Our target was an SRPBCC family protein from Bacilli, with this sequence: MAHTKQTIFINAPLEKVFRYTINPENWAHFYNNLASPKKIDGNGEVGTVVEAEYAIMGMHFPETIQVTECEITDTTAKWTGMMSGSFNARQSSYYVTRDSGTELSFEIESYIPDDLFGKITDRIIYERLSRNSAAHTLENIKAICESSD

And our starting point was this minibinder of 65 residues: SPQRAREIDEFERLLEFPYRAQVAYARRQGILTPEVEEEFRRAKDRAFEKFKRSDLTFDEFTSLN

Modelled complex:
């Protein structure tokens, strides 16, 4: 099991950030190397199912994403997607109001079968990749949500 | 340089994960053949060559790709 957590501050209201990021039609705009989903059944709320393909470093991974949590209050929000396919992973997104902006955290747990990890350094290298990808995705969301249009 | 050599080695080891994941998935789906496995290996080799030519660090390349 690999675990990654990344956090960014976005100078935009919580509801704007939440509504933009949970909508599957927006995912290809901010997730690095995600093609437009092949199939979307739902609107990002619990029970939404998305079929998509990642092209990571030129290698293709068909995946299905199921939304299992999607909540918003005046000061917080939470979203959880369960990815299955070539890789199995859970991403939880946490939104907290900070100073009139939003602190957005991605927490990602990846199931990698033991036969894919040969050494402890392999896990460290994978987690480094996962952190870099998550950080880049968060920067994209920040840039998009902070634009006036 | 010794730093670049270490980064190249680390990146080569990183690429084994997606390659093995593609092979394992194709095996589970009953579509793994020698030809399919070779296509996955070639994709790995292309990614490795792209990294070596890029002059990017490990962190820079993995953030963009």
């Amino acid at each position: 099991m690999a675990h990654t957590k990344q956090t960014i501050f976005i100078n935009a209201p919580l509801e704007k950030v939440f509504r933009y990021t949970i909508n599957p039609e927006n995912w290809a705009h901010f997730y690095n190397n995600l093609a437009s989903p092949k199939k979307i059944d739902g609107n990002g709320e619990v029970g939404t199912v998305v079929e998509a393909e990642y092209a990571i470093m030129g290698m293709h991974f068909p995946e299905t994403i199921q939304v299992t949590e999607c909540e918003i209050t005046d000061t917080t929000a939470k979203w959880t997607g369960m990815m299955s396919g070539s890789f199995n992973a859970r991403q939880s997104s946490y939104y907290v109001t900070r100073d009139s902006g939003t602190e957005l955290s991605f927490e990602i747990e990846s199931y990698i079968p033991d036969d894919l990890f040969g050494k402890i350094t392999d896990r460290i290298i994978y987690e480094r990749l996962s952190r870099n990808s998550a950080a880049h995705t968060l920067e994209n969301i920040k840039a998009i949500c902070e634009s006036s249009d | 340089s010794p730093q670049r050599a270490r980064e190249i080695d680390e990146f080569e080891r990183l690429l084994e994960f997606p390659y093995r994941a593609q092979v394992a998935y194709a095996r589970r789906q009953g579509i793994l053949t020698p030809e399919v496995e070779e296509e996955f290996r070639r994709a790995k080799d292309r990614a490795f060559e792209k990294f070596k030519r890029s002059d990017l660090t490990f962190d820079e390349f993995t953030s963009l790709n």

Let me walk you around the site. On one side, the target offered a largely hydrophobic surface formed by M57, M59, F61 and P62, with G85, S86 and F87 alongside. On the other lay L116, F117 and a helix that mixed nonpolar I125 and L129 with polar D122, R128 and N132. The binder laid helix 1 across both sides, while helix 3 and the end of its chain met the target's helix and M57.

Every structure and outcome you will hear about was computed, and none was measured in an experiment. Each round made one mutation in the best binder so far, which I'll call the working design.

We began in helix 1 with Q to F at position 22, and predicted affinity stayed about the same. The glutamine had rested against target M59 and F61 and hydrogen bonded to the backbone of H60. The phenylalanine kept only F61. Elsewhere, binder F40 reached that same target ring, while binder Y25 and R28 lost their respective contacts with target P62 and G85. Gains and losses may have cancelled, and we kept the glutamine.

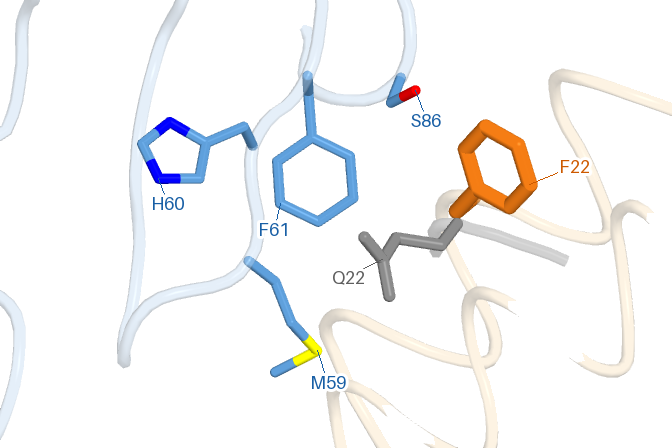
Q to F at position 22, with the old side chain in gray, the new one in orange, and target M59, H60, F61 and S86 in blue. In every panel, a dashed line is a polar contact in that particular model; the text follows the consensus of the predictions, so the two can differ.

Round two took us to helix 3 for S to L at position 63. Predicted affinity was much higher. The serine had only grazed target N32, N132 and H136, whereas the leucine settled against N132 and H136. Other contacts shifted too: binder R20 traded packing against target L116 for a salt bridge to D122, and binder T62 lost its hydrogen bond to target N132. A larger nonpolar side chain plausibly fitted better in this particular design, though the wider rearrangement may also have mattered. L63 joined the working design.

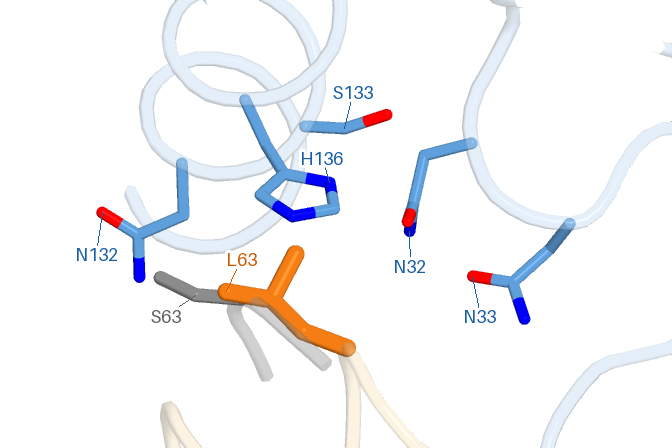
S to L at position 63, beside target N32, N132 and H136.

Back in helix 1, F to M at position 11 lowered predicted affinity. The phenylalanine ring had lain against target M57, which the methionine hardly reached, and binder R20 swapped its salt bridge to target D122 back for packing on L116. Aromatic rings often pair well with methionine, but this round alone could not pin the drop on that lost contact. F11 stayed.

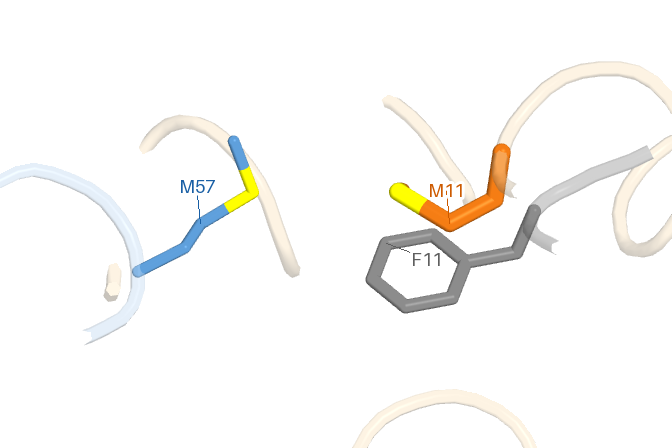
F to M at position 11, beside target M57.

Next came P to L at position 18, which gave a higher predicted affinity. Both residues sat against target M59 and F61. Proline, however, lacks the backbone NH that a helix uses for hydrogen bonding, so leucine may have steadied helix 1 while offering more hydrophobic surface. Along that helix, E10 gained packing on target I125, and R13 hydrogen bonded to target T121, although it also approached the like charge of K119. Binder R20 lost its salt bridge. We carried L18 forward.

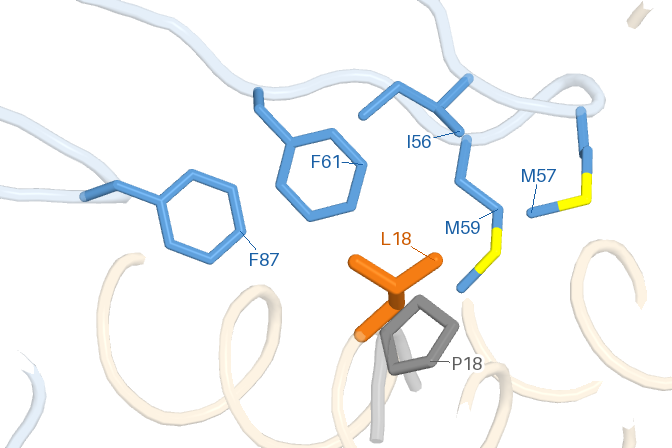
P to L at position 18, among target M59, F61 and F87.

In round five, F to K at position 11 left predicted affinity essentially unchanged. Like methionine before it, lysine gave up the ring's packing and merely brushed target M57. This time, though, binder L14 picked up M57 and binder R20 regained its salt bridge to target D122, which may have compensated. The working design kept its phenylalanine.

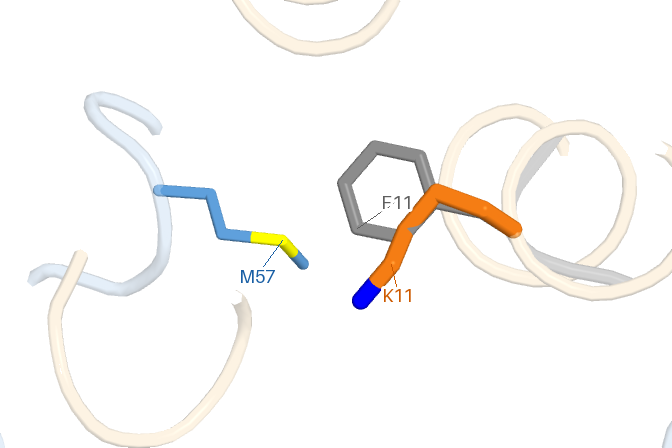
F to K at position 11, with target M57.

At the binder's very tip, N to Q at position 65 made no real difference to predicted affinity. The asparagine had leaned on target M57, with a hydrogen bond between their backbones. Glutamine, one carbon longer, only skimmed target N33, A55 and M57. That suggests the terminal contacts contributed little, and we left N65 in place.

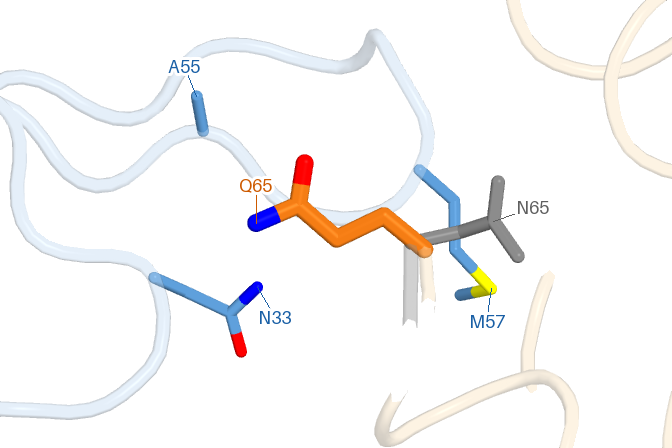
N to Q at position 65, near target N33, A55 and M57.

With Y to R at position 25, in helix 1, predicted affinity was lower. The tyrosine had covered target P62, G85 and S86. Arginine kept those neighbours and added a hydrogen bond to S86, while binder R20 formed a salt bridge with target D122. So extra polar contacts were no guarantee of improvement. A broad ring probably suited this proline and glycine surface better than a flexible, charged chain, and Y25 remained.

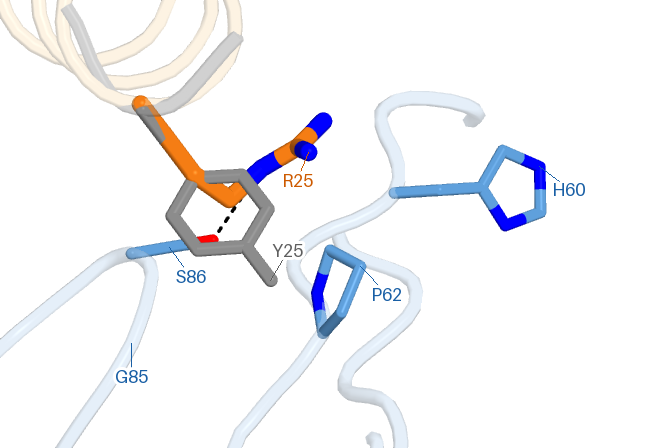
Y to R at position 25, facing target P62, G85 and S86.

Round eight was R to L at position 20, also in helix 1, and predicted affinity held level. The arginine had both packed against target L116 and hydrogen bonded to its backbone. Leucine retained just the packing. Perhaps that hydrogen bond was worth little on balance, as often happens where water competes for the same groups. We stayed with arginine.

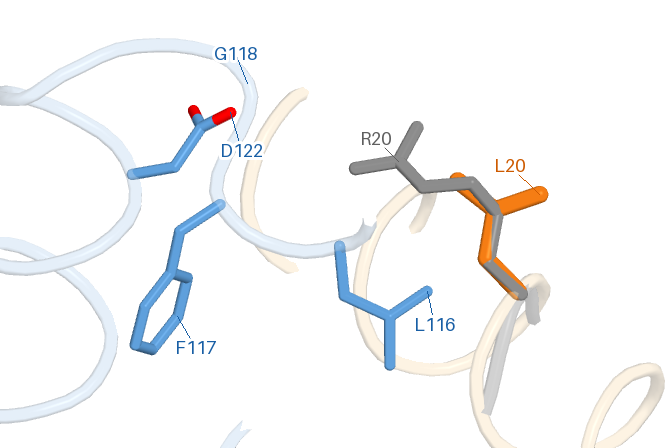
R to L at position 20, near target L116, F117 and D122.

Then L to A at position 18 brought predicted affinity down. Alanine still touched target M59 and F61, as leucine had, but with only a methyl group. Because alanine is an excellent helix former, leucine's earlier advantage over proline probably involved hydrophobic bulk and not just a more regular backbone. L18 was retained.

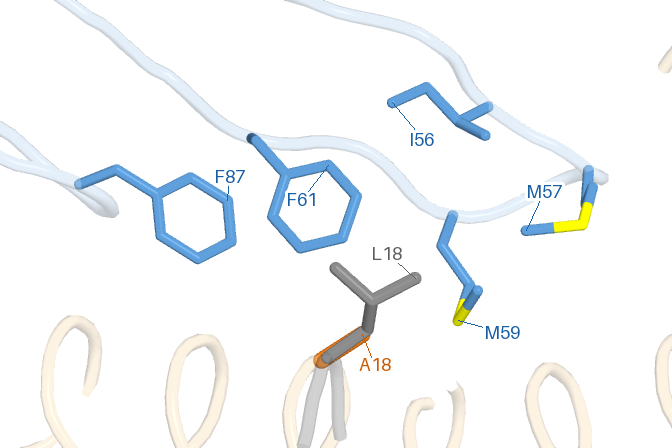
L to A at position 18, among target M59, F61 and F87.

For Q to I at position 22, predicted affinity was about the same. Isoleucine held on to target F61 but lost the glutamine's contact with M59 and its hydrogen bond to the H60 backbone. Meanwhile, binder A47 and T62 came against target M57. As with phenylalanine, a nonpolar residue that still reached target F61 seemed an adequate substitute, but it was not adopted.

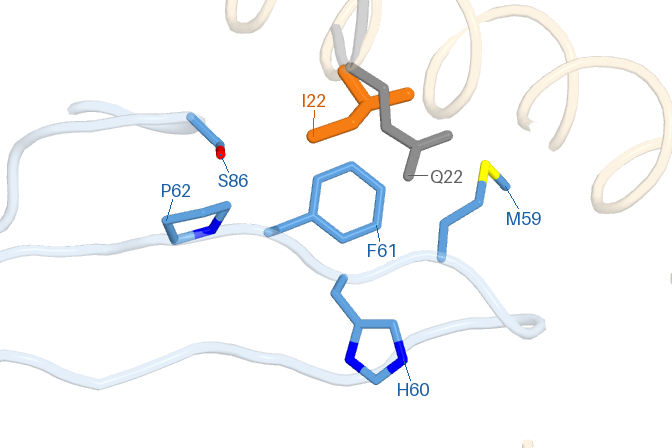
Q to I at position 22, alongside target M59, H60 and F61.

Round eleven changed the neighbouring residue, A to V at position 21, and predicted affinity came out higher. Alanine had touched only target F87. Valine reached target F61 and S86 as well, and binder L18 now met F87 too. The added methyl groups seem to have filled spare room by the target's aromatic rings, making the hydrophobic contact more continuous. V21 entered the working design.

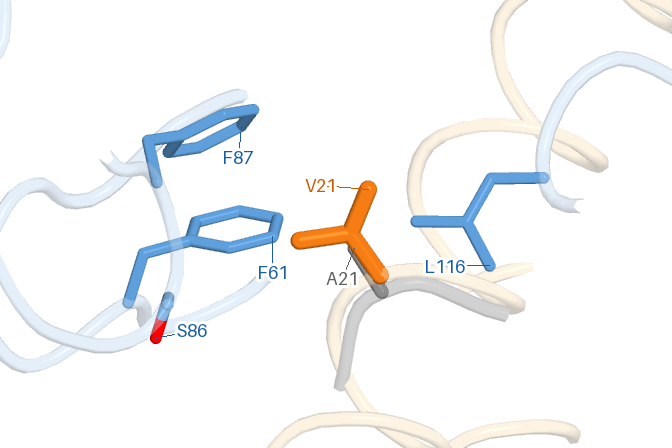
A to V at position 21, with target F61, S86, F87 and L116.

We then tried F to Y at position 11, for which predicted affinity was lower. Tyrosine lay against target M57 just as phenylalanine had, while binder L15 lost its contact with M57 and binder T62 gained one. The hydroxyl may have disturbed the local packing, but since lysine had been tolerated here, the contacts offered no simple rule. We kept F11.

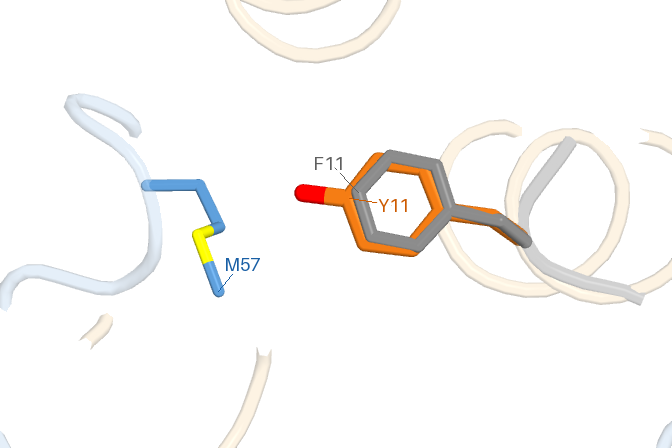
F to Y at position 11, next to target M57.

Round thirteen, L to S at position 63, restored the starting residue, and predicted affinity scarcely moved. By now the leucine packed only against target H136, and serine did so too. Remember that the opposite mutation had produced a large predicted gain. Its benefit apparently depended on the rest of the binder, which had since acquired L18 and V21, though the contacts did not settle why. The working design kept L63.

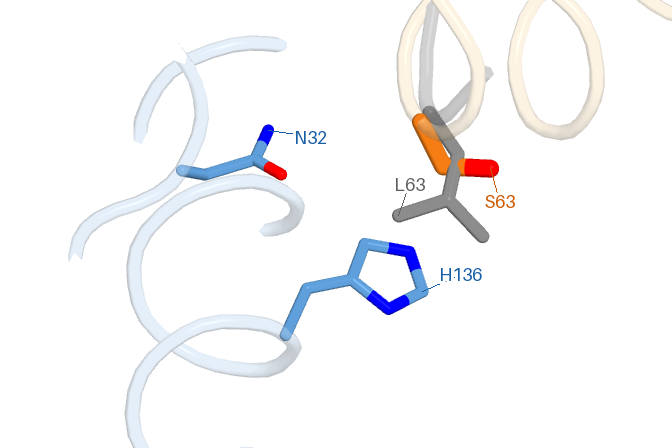
L to S at position 63, near target N32 and H136.

Y to S at position 25 gave a lower predicted affinity. Where tyrosine had spanned target P62, G85 and S86, the short serine reached only S86. Binder A24 gained a contact with target L116, evidently too little to make up for the uncovered surface. This mutation was set aside.

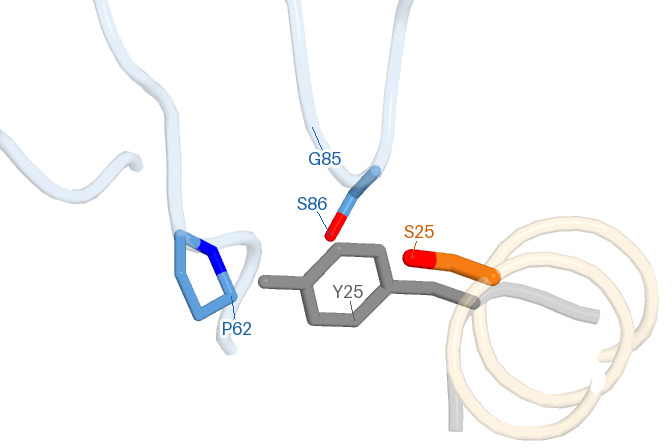
Y to S at position 25, facing target P62, G85 and S86.

What about Y to M at position 25? Predicted affinity fell here as well. Methionine preserved the contacts with target G85 and S86 but missed P62. A long hydrophobic chain therefore seemed insufficient, perhaps because it lacked the flat face that an aromatic ring presents to proline. Tyrosine stayed.

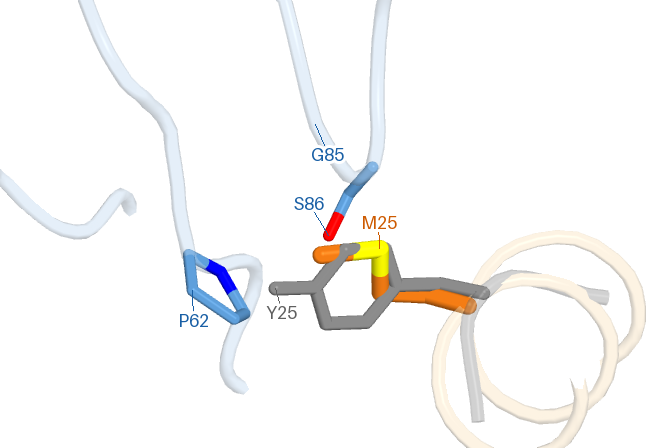
Y to M at position 25, with target P62, G85 and S86.

With Y to W at position 25, predicted affinity roughly matched that of the working design. Tryptophan covered target P62, G85 and S86, just as tyrosine had. Set beside arginine, serine and methionine, this pointed to an aromatic face as the useful feature, with no particular need for the hydroxyl. The larger ring brought no clear advantage, so we kept Y25.

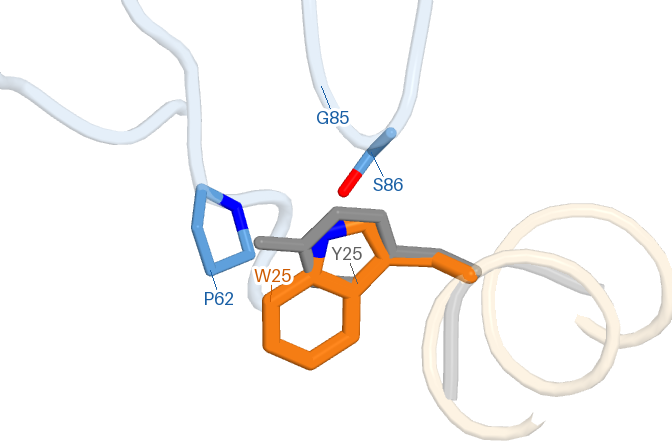
Y to W at position 25, beside target P62, G85 and S86.

Over in helix 3, D to H at position 59 left predicted affinity about where it was. The aspartate had formed a salt bridge with target R128 and a hydrogen bond with N132. Histidine lost the bridge but kept the hydrogen bond and added packing against N132. Binder L14, L18 and F58 also slipped away from target I125, F87 and R128, respectively. The contacts did not explain why those losses cost so little. D59 remained.

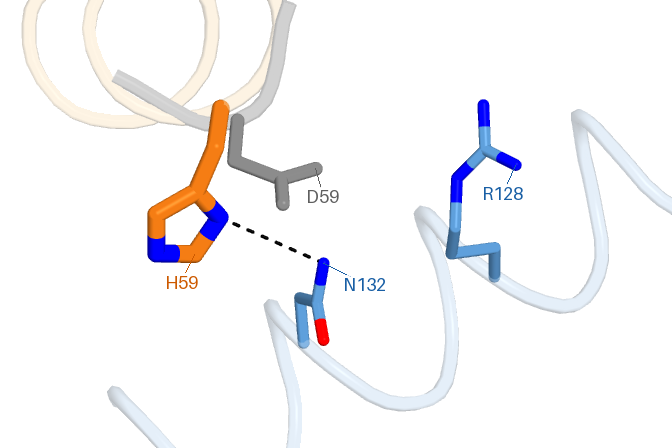
D to H at position 59, near target R128 and N132.

The best design overall was therefore the one from round eleven, combining S to L at position 63, P to L at position 18 and A to V at position 21. Its predicted affinity was much higher than that of the start, and its interface was modelled with confidence.

Here is its sequence: SPQRAREIDEFERLLEFLYRVQVAYARRQGILTPEVEEEFRRAKDRAFEKFKRSDLTFDEFTLLN

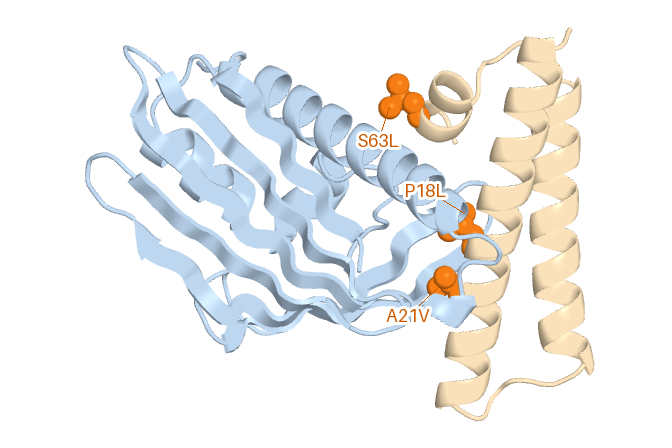
The whole final complex, with the target in pale blue, the binder in pale orange, and side chains that differ from the start as orange spheres.

So what did this target want from a binder? The predictions favored well-fitted hydrophobic side chains along helix 1: leucine at 18 and valine at 21 against the target's M59, F61 and F87 patch, and tyrosine or tryptophan at 25 over target P62, G85 and S86. Phenylalanine at 11, beside target M57, was never bettered, though lysine matched it. In helix 3, leucine at 63 near target H136 helped greatly in one setting and was dispensable in another. Binder L14, F17 and F58 also lay against the target's helix, but their importance went untested.

The predictions were more forgiving at binder positions 20, 22, 59 and 65, where a hydrogen bond or salt bridge could be given up, one position at a time, at little cost. What they advised against was proline or alanine at 18, alanine at 21, methionine or tyrosine at 11, and trading the ring at 25 for a small or flexible side chain, even one that added a hydrogen bond.